Client: The target is the PEP-utilising enzyme mobile domain-containing protein from Actinomycetota: MTTIGQGQVAFAGAVEGVVAHADDVQQVFGLMQRPDLDEVILLTESASATAVVPLLAKVRGVICRSGGMTSHLALVSREFGLPCIMGAELEPDEVLEGRRVRLAEDGTIALA

The starting minibinder is: SRALNINIEGFPEIVRMLPDPEEYVEMRLGIMLDAAKTPELRRRAREMLRRVRDAVEKRIKDKRRARNVVKIIEKYIKKLAQ

Backbone model:
């Protein structure tokens, strides 16, 4: 298990899942079609929750590379009870789409 | 299952903090409606929404904003009764 990043914990939860990017309309639409969303950990660049709210009801966790504890995504994640790490600093050369990761309650992100 | 449970303590914070809370509330309650597939789930969802409505009415100081959100909540209570 290799640590690849750290962020601020908006809602604590120790979970393991498969990373999927959700940064544009095509990615979000593709995710809406997947039957396995309960195994998915969402990775997004934007702290805005609007485009991804339908996914937040179904995914296992969320990592966001921007924003903080009062960001819209953080507020919504807490309202859903969804494990959520904000402002995540990830290893710059890691390709994470499709990779299995573990979110720790302290905000650590690791390859599983 | 997560779709059916609203954080009563946190929901007023979302209403206060978002620049367009009505759009979020519409989307959030639509998700709850879609998830409430049985009469029992719809009954529990209506009970939850009554509590959310009460929290918004009591906790939101901006009474116009609260009224606009309450209208949406009441709309979904009716939808869940159908």
């Amino acid at each position: 298990m290799t640590t690849i990043g750290q962020g601020q914990v908006a809602f604590a939860g120790a979970v393991e899942g498969v990373v999927a990017h959700a940064d544009d309309v095509q990615q979000v639409f593709g995710l809406m079609q997947r039957p396995d969303l309960d195994e998915v950990i969402l990775l997004t660049e934007s702290a805005s929750a609007t485009a991804v709210v339908p996914l937040l009801a179904k995914v296992r966790g969320v990592i966001c590379r921007s924003g903080g504890m009062t960001s819209h995504l953080a507020l919504v994640s807490r309202e859903f009870g969804l494990p959520c790490i904000m402002g995540a600093e990830l290893e710059p050369d890691e390709v994470l789409e499709g990779r299995r990761v573990r979110l720790a309650e302290d905000g650590t992100i690791a390859l599983a | 299952s997560r779709a059916l449970n609203i954080n009563i303590e946190g929901f007023p914070e979302i209403v206060r903090m978002l620049p367009d809370p009505e759009e979020y509330v519409e989307m959030r309650l639509g998700i709850m409606l879609d998830a409430a597939k049985t009469p029992e789930l719809r009954r529990r969802a209506r009970e939850m929404l009554r509590r959310v409505r009460d929290a918004v009415e009591k906790r939101i100081k901006d009474k116009r904003r609260a009224r606009n959100v309450v209208k949406i909540i009441e709309k979904y209570i009716k939808k869940l009764a159908q």

Consultant: Every structure and outcome here is a computer prediction, with no lab measurement behind it.

Client: The first mutant combines N7Q and R28H. Binder loop residue N7 hydrogen-bonds through its backbone to target E79, while R28, in binder helix 2, forms a salt bridge with E79 and rests against target F80. What happens?

Consultant: Predicted binding is sharply reduced, and no reliable binding pose emerges. Histidine is shorter than arginine and mostly uncharged, so it may fail to pair with E79, but either mutation could be responsible.

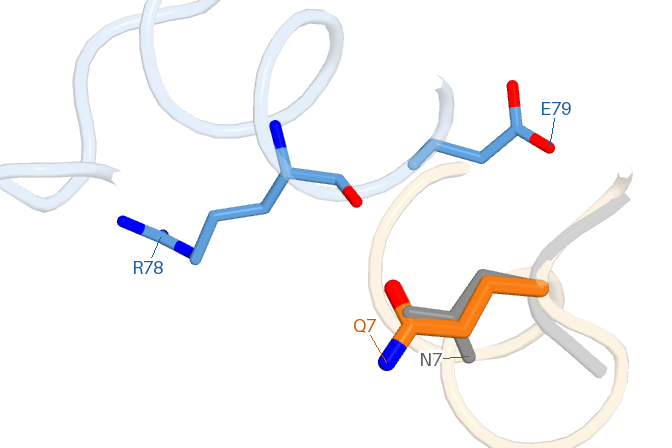
Binder N7Q overlaid on the parent pose, with the old side chain gray, the new one orange, and target R78 and E79 blue. Throughout, dashed lines are the polar contacts of just the one model drawn; the description keeps to bonds found in a majority of the models.

Client: What about R59E in binder helix 3 with Y76W in helix 4? Neither original residue touches the target consistently.

Consultant: This mutant outperforms the start in silico and becomes the parent sequence. Neither new residue makes lasting contact, while binder N7 loses a hydrogen bond to target E79 and binder M27 leaves target P54. The contacts don't explain the gain.

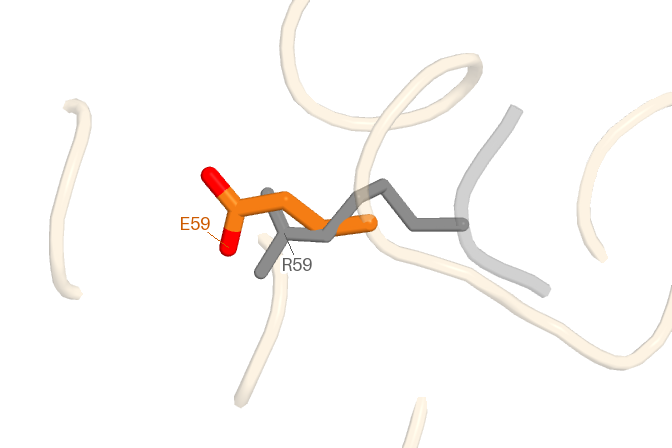
Binder R59E, with no target residue near enough to show.

Client: Next are I6Y and Y24I. Binder loop residue I6 lies against target E79. Y24, in binder helix 2, contacts target V53 and V76 and hydrogen-bonds to E79.

Consultant: The calculation strongly disfavors the pair and cannot place the binder with confidence. Isoleucine lacks tyrosine's ring and hydroxyl, a plausible cause, though the added bulk at position 6 may also matter.

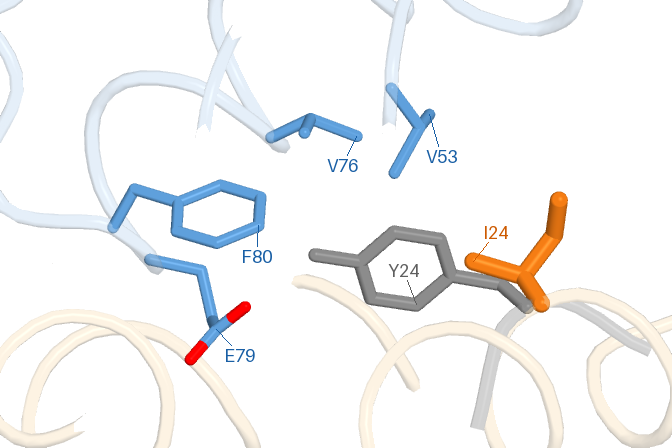
Binder Y24I overlaid on the parent pose, with target V53, V76, E79 and F80.

Client: How do M17N and L41E fare? M17, in binder helix 1, leans on target T70 and L75, while L41, in binder helix 3, has no regular target partner.

Consultant: Predicted binding is essentially unchanged, so the parent sequence stays. Binder N17 only grazes L75, and E41 remains out of contact. The methionine's packing seems to contribute little.

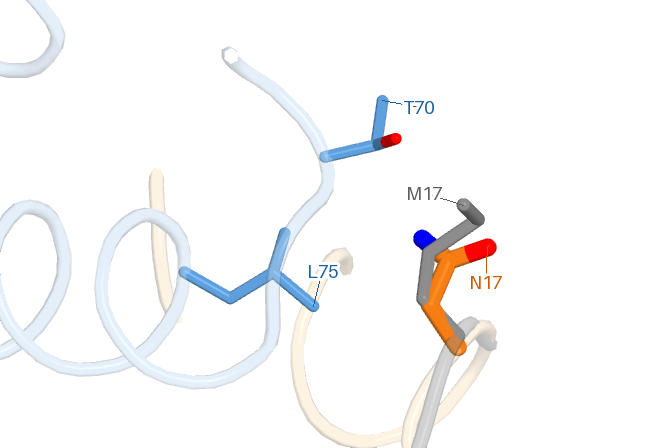
Binder M17N beside target T70 and L75.

Client: Suppose Y24I is paired with E13Q. E13, in binder helix 1, touches target L75 and forms a salt bridge with target R78. Binder Y24 meets target V53, V76 and E79.

Consultant: That is expected to be a much weaker binder. Q13 just brushes target L75, I24 skims target T50, V53 and V76, and binder P19 leaves target H72. Both the salt bridge and the tyrosine's hydrogen bond disappear, so the blame can't be assigned to one mutation.

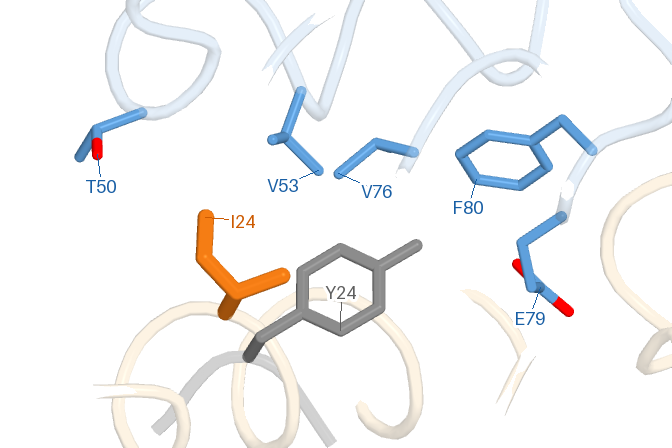
Binder Y24I among target T50, V53, V76, E79 and F80.

Client: And Y24F alone? It keeps the binder's ring, which sits on target V53 and V76, and removes the hydroxyl that bonds to target E79.

Consultant: It underperforms in silico by a wide margin. F24 still contacts both valines but cannot make the hydrogen bond. Other contacts shift too, including loss of the salt bridge from binder E13 to target R78. Since only the hydroxyl is removed, its bond to E79 probably helps hold the interface in place.

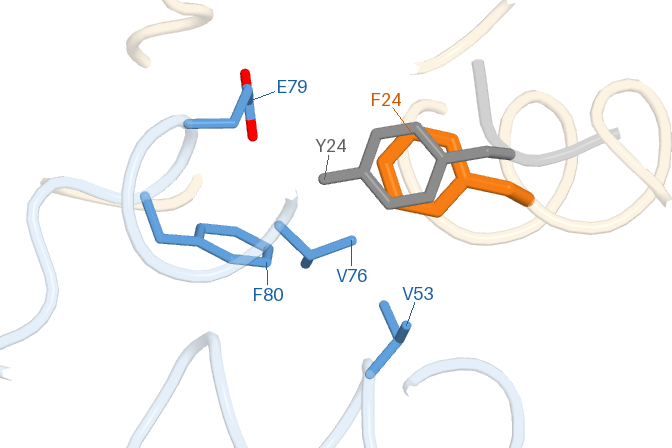
Binder Y24F with target V53, V76, E79 and F80.

Client: What does R28E do? The binder's arginine lies along target E79 and F80, pairing its charge with E79.

Consultant: Predicted binding falls steeply, with no dependable pose. The mutation puts a negative charge beside the negative E79, likely turning attraction into repulsion.

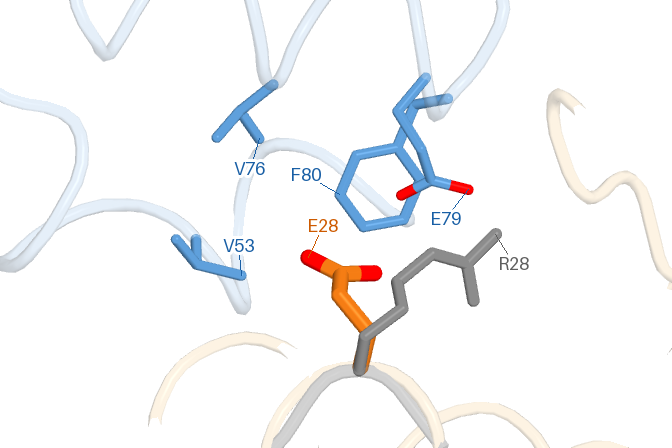
Binder R28E overlaid on the parent pose, near target V53, V76, E79 and F80.

Client: And R28W, which puts a large aromatic ring where that arginine meets target E79 and F80?

Consultant: It is heavily disfavored by the calculation, and the binder's placement is uncertain. Tryptophan could in principle stack with F80, but it cannot form the salt bridge and may be too bulky.

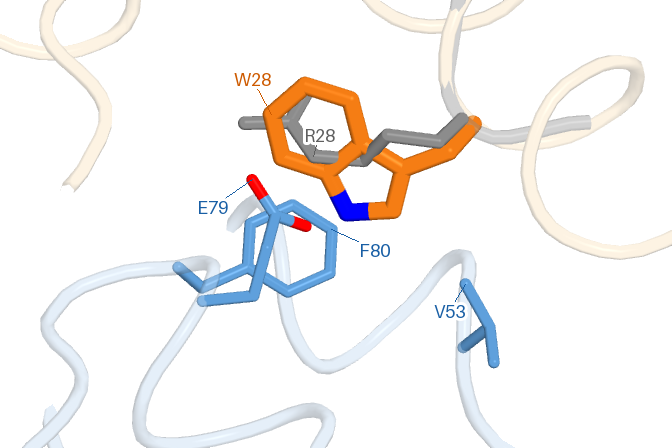
Binder R28W overlaid on the parent pose, near target V53, E79 and F80.

Client: Now I14F with Y24W. I14, in binder helix 1, nestles against target L75, V76 and E79, and binder Y24 covers target V53 and V76 while bonding to E79.

Consultant: A far weaker binder is expected, and no convincing complex forms in the prediction. Enlarging both side chains may crowd the area around V76, and tryptophan lacks tyrosine's hydroxyl. Their effects can't be separated here.

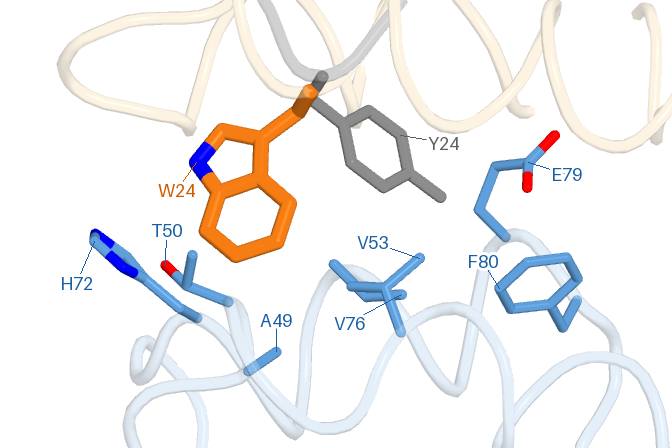
Binder Y24W amid target residues including V53, H72, V76, E79 and F80.

Client: What about N5T? This binder loop asparagine has only glancing contact with target E79 and F80.

Consultant: Predicted binding is reduced. T5 makes no persistent target contact, and binder P19 comes away from target H72. Threonine branches close to the backbone and may reshape the loop, but such light contacts leave the reason uncertain.

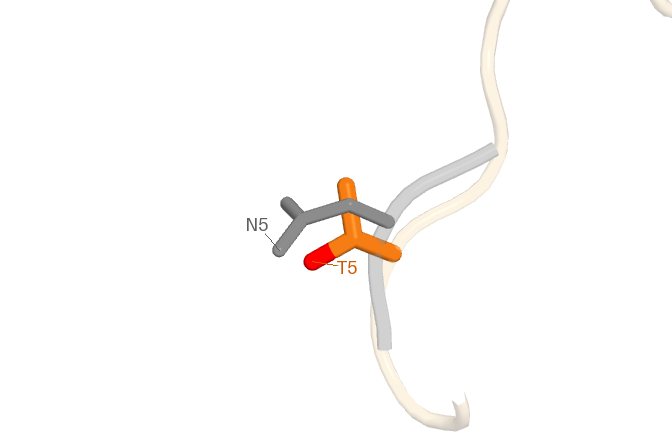
Binder N5T, with no target residue close enough to draw.

Client: Next come E13Y and R28Q. Binder E13 touches target L75 and pairs with target R78, while binder R28 touches target F80 and pairs with target E79.

Consultant: This mutant greatly underperforms in silico and has no trustworthy pose. Neither replacement is charged. Losing the positive charge at 28 would fit the earlier mutants, though E13Y may contribute.

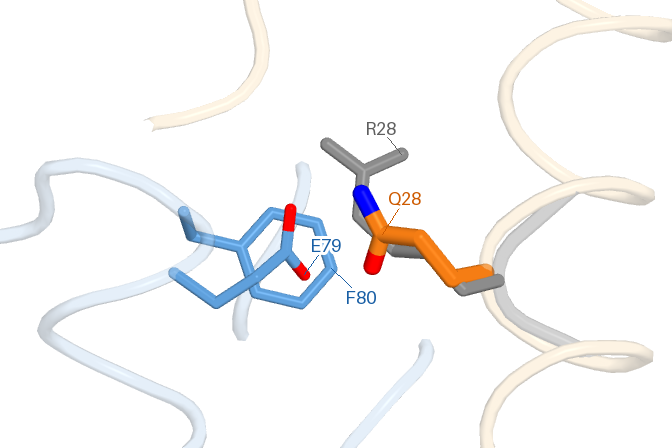
Binder R28Q overlaid on the parent pose, beside target E79 and F80.

Client: How does R2L do? R2, in the binder's opening loop, hydrogen-bonds to the backbone of target L56 and V59 and lies against target F80 and L82.

Consultant: Predicted binding is improved, making this the parent sequence. L2 nestles against target A57, F80 and L82, and its backbone hydrogen-bonds to that of A57. Binder S1 and N5 gain hydrogen bonds to the target backbone at A57 and F80, respectively, although binder P19 loses target H72. Leucine probably suits this nonpolar patch and lets the loop settle against it.

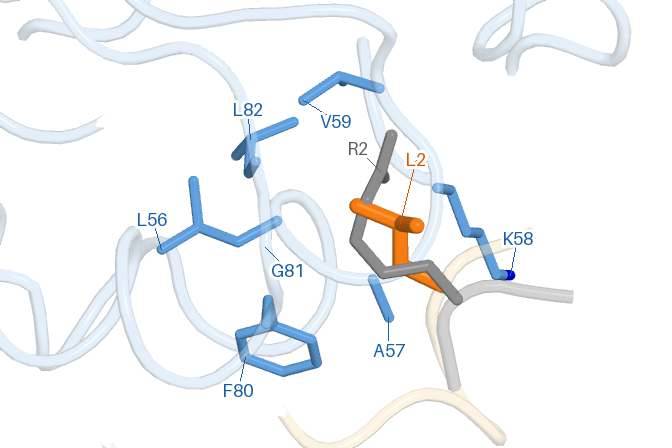
Binder R2L with target residues including L56, A57, V59, F80 and L82.

Client: What of M17Q with R28K? Binder M17 contacts target T70 and L75, and binder R28 still meets target E79 and F80.

Consultant: The calculation has no real preference, and the parent sequence is kept. K28 preserves both the packing and the salt bridge to E79, while Q17 retains only L75. Lysine's long, positive side chain apparently can do the arginine's job.

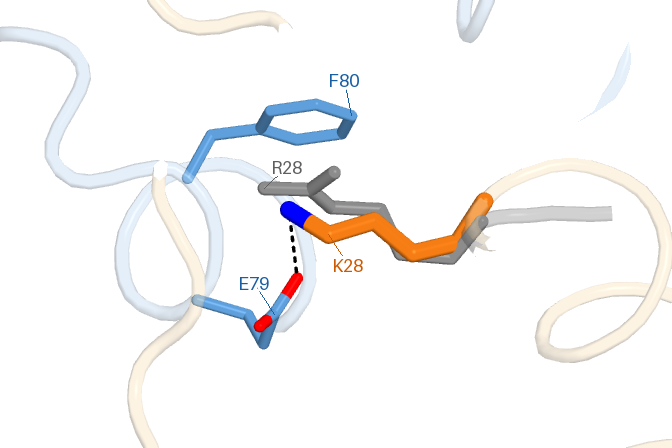
Binder R28K next to target E79 and F80.

Client: And M17Q by itself, replacing the binder methionine that rests on target T70 and L75?

Consultant: Predicted binding is about the same, so it isn't carried forward. Q17 keeps L75 and loses T70, and binder P19 regains target H72. This suggests that R28K is also close to neutral, since M17Q has no clear gain or loss to offset.

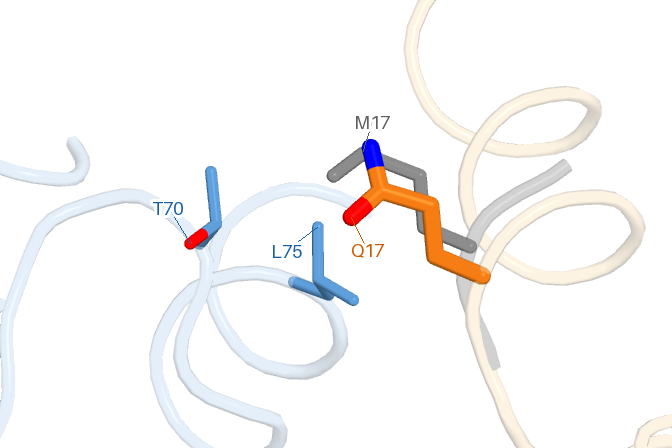
Binder M17Q beside target T70 and L75.

Client: With L2 in the parent sequence, how does R28W fare? The binder's arginine still touches target F80 and pairs with target E79.

Consultant: It is expected to be a much weaker binder, with no well-defined pose. The new loop contacts apparently cannot make up for a bulky, uncharged residue facing E79.

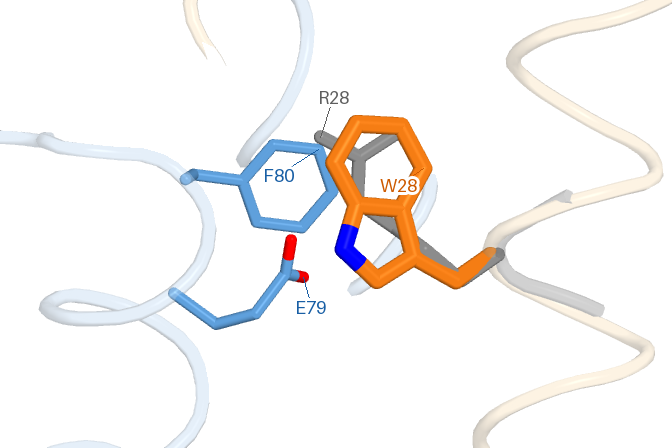
Binder R28W overlaid on the parent pose, with target E79 and F80.

Client: What about E13D? It shortens the binder side chain that leans on target L75 and forms a salt bridge with target R78.

Consultant: The calculation favors it, and it becomes the parent sequence. D13 only brushes L75 and no longer pairs with R78. That salt bridge therefore seems dispensable, but the contacts don't reveal why aspartate does better.

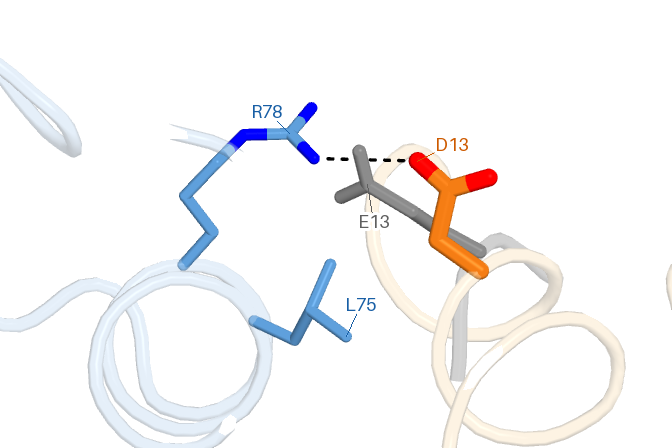
Binder E13D near target L75 and R78.

Client: Which design is best overall?

Consultant: The one carrying R2L, E13D, R59E and Y76W, which far outperforms the start in silico and has a confidently predicted interface: SLALNINIEGFPDIVRMLPDPEEYVEMRLGIMLDAAKTPELRRRAREMLRRVRDAVEKEIKDKRRARNVVKIIEKWIKKLAQ

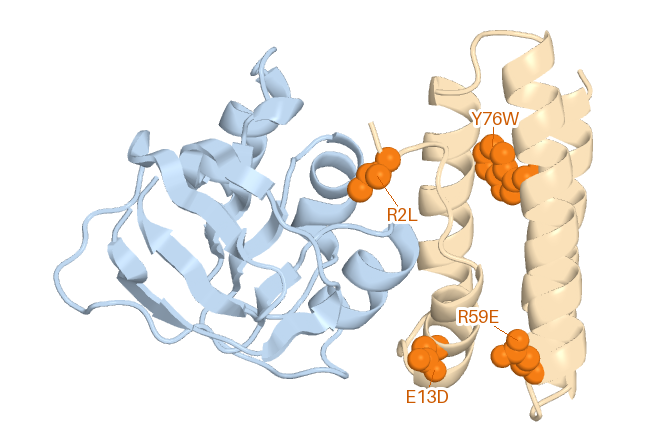
The final complex, with the target pale blue, the binder pale orange and the side chains that differ from the start as orange spheres.

Client: So what does this target want from a binder?

Consultant: The predictions favor an interface built around target E79. Binder position 24 calls for tyrosine, whose hydroxyl bonds to E79 while its ring covers target V53 and V76. Position 28 calls for a long, positive side chain, arginine or apparently lysine, to pair with E79 and lie against target F80. Binder N7, F11 and I14 also surround E79, though none is mutated alone.

At binder position 2, leucine is favored over arginine against target A57, F80 and L82, with the surrounding loop hydrogen-bonding to the target backbone. Asparagine is preferred to threonine at 5, and aspartate to glutamate at 13, while 17 tolerates polar amides. R59E and Y76W help as a pair, for no evident reason.

The predictions argue most strongly against removing the hydroxyl at 24, or putting an acidic or bulky uncharged residue at 28. Enlarging 14 and 24 together is also heavily disfavored.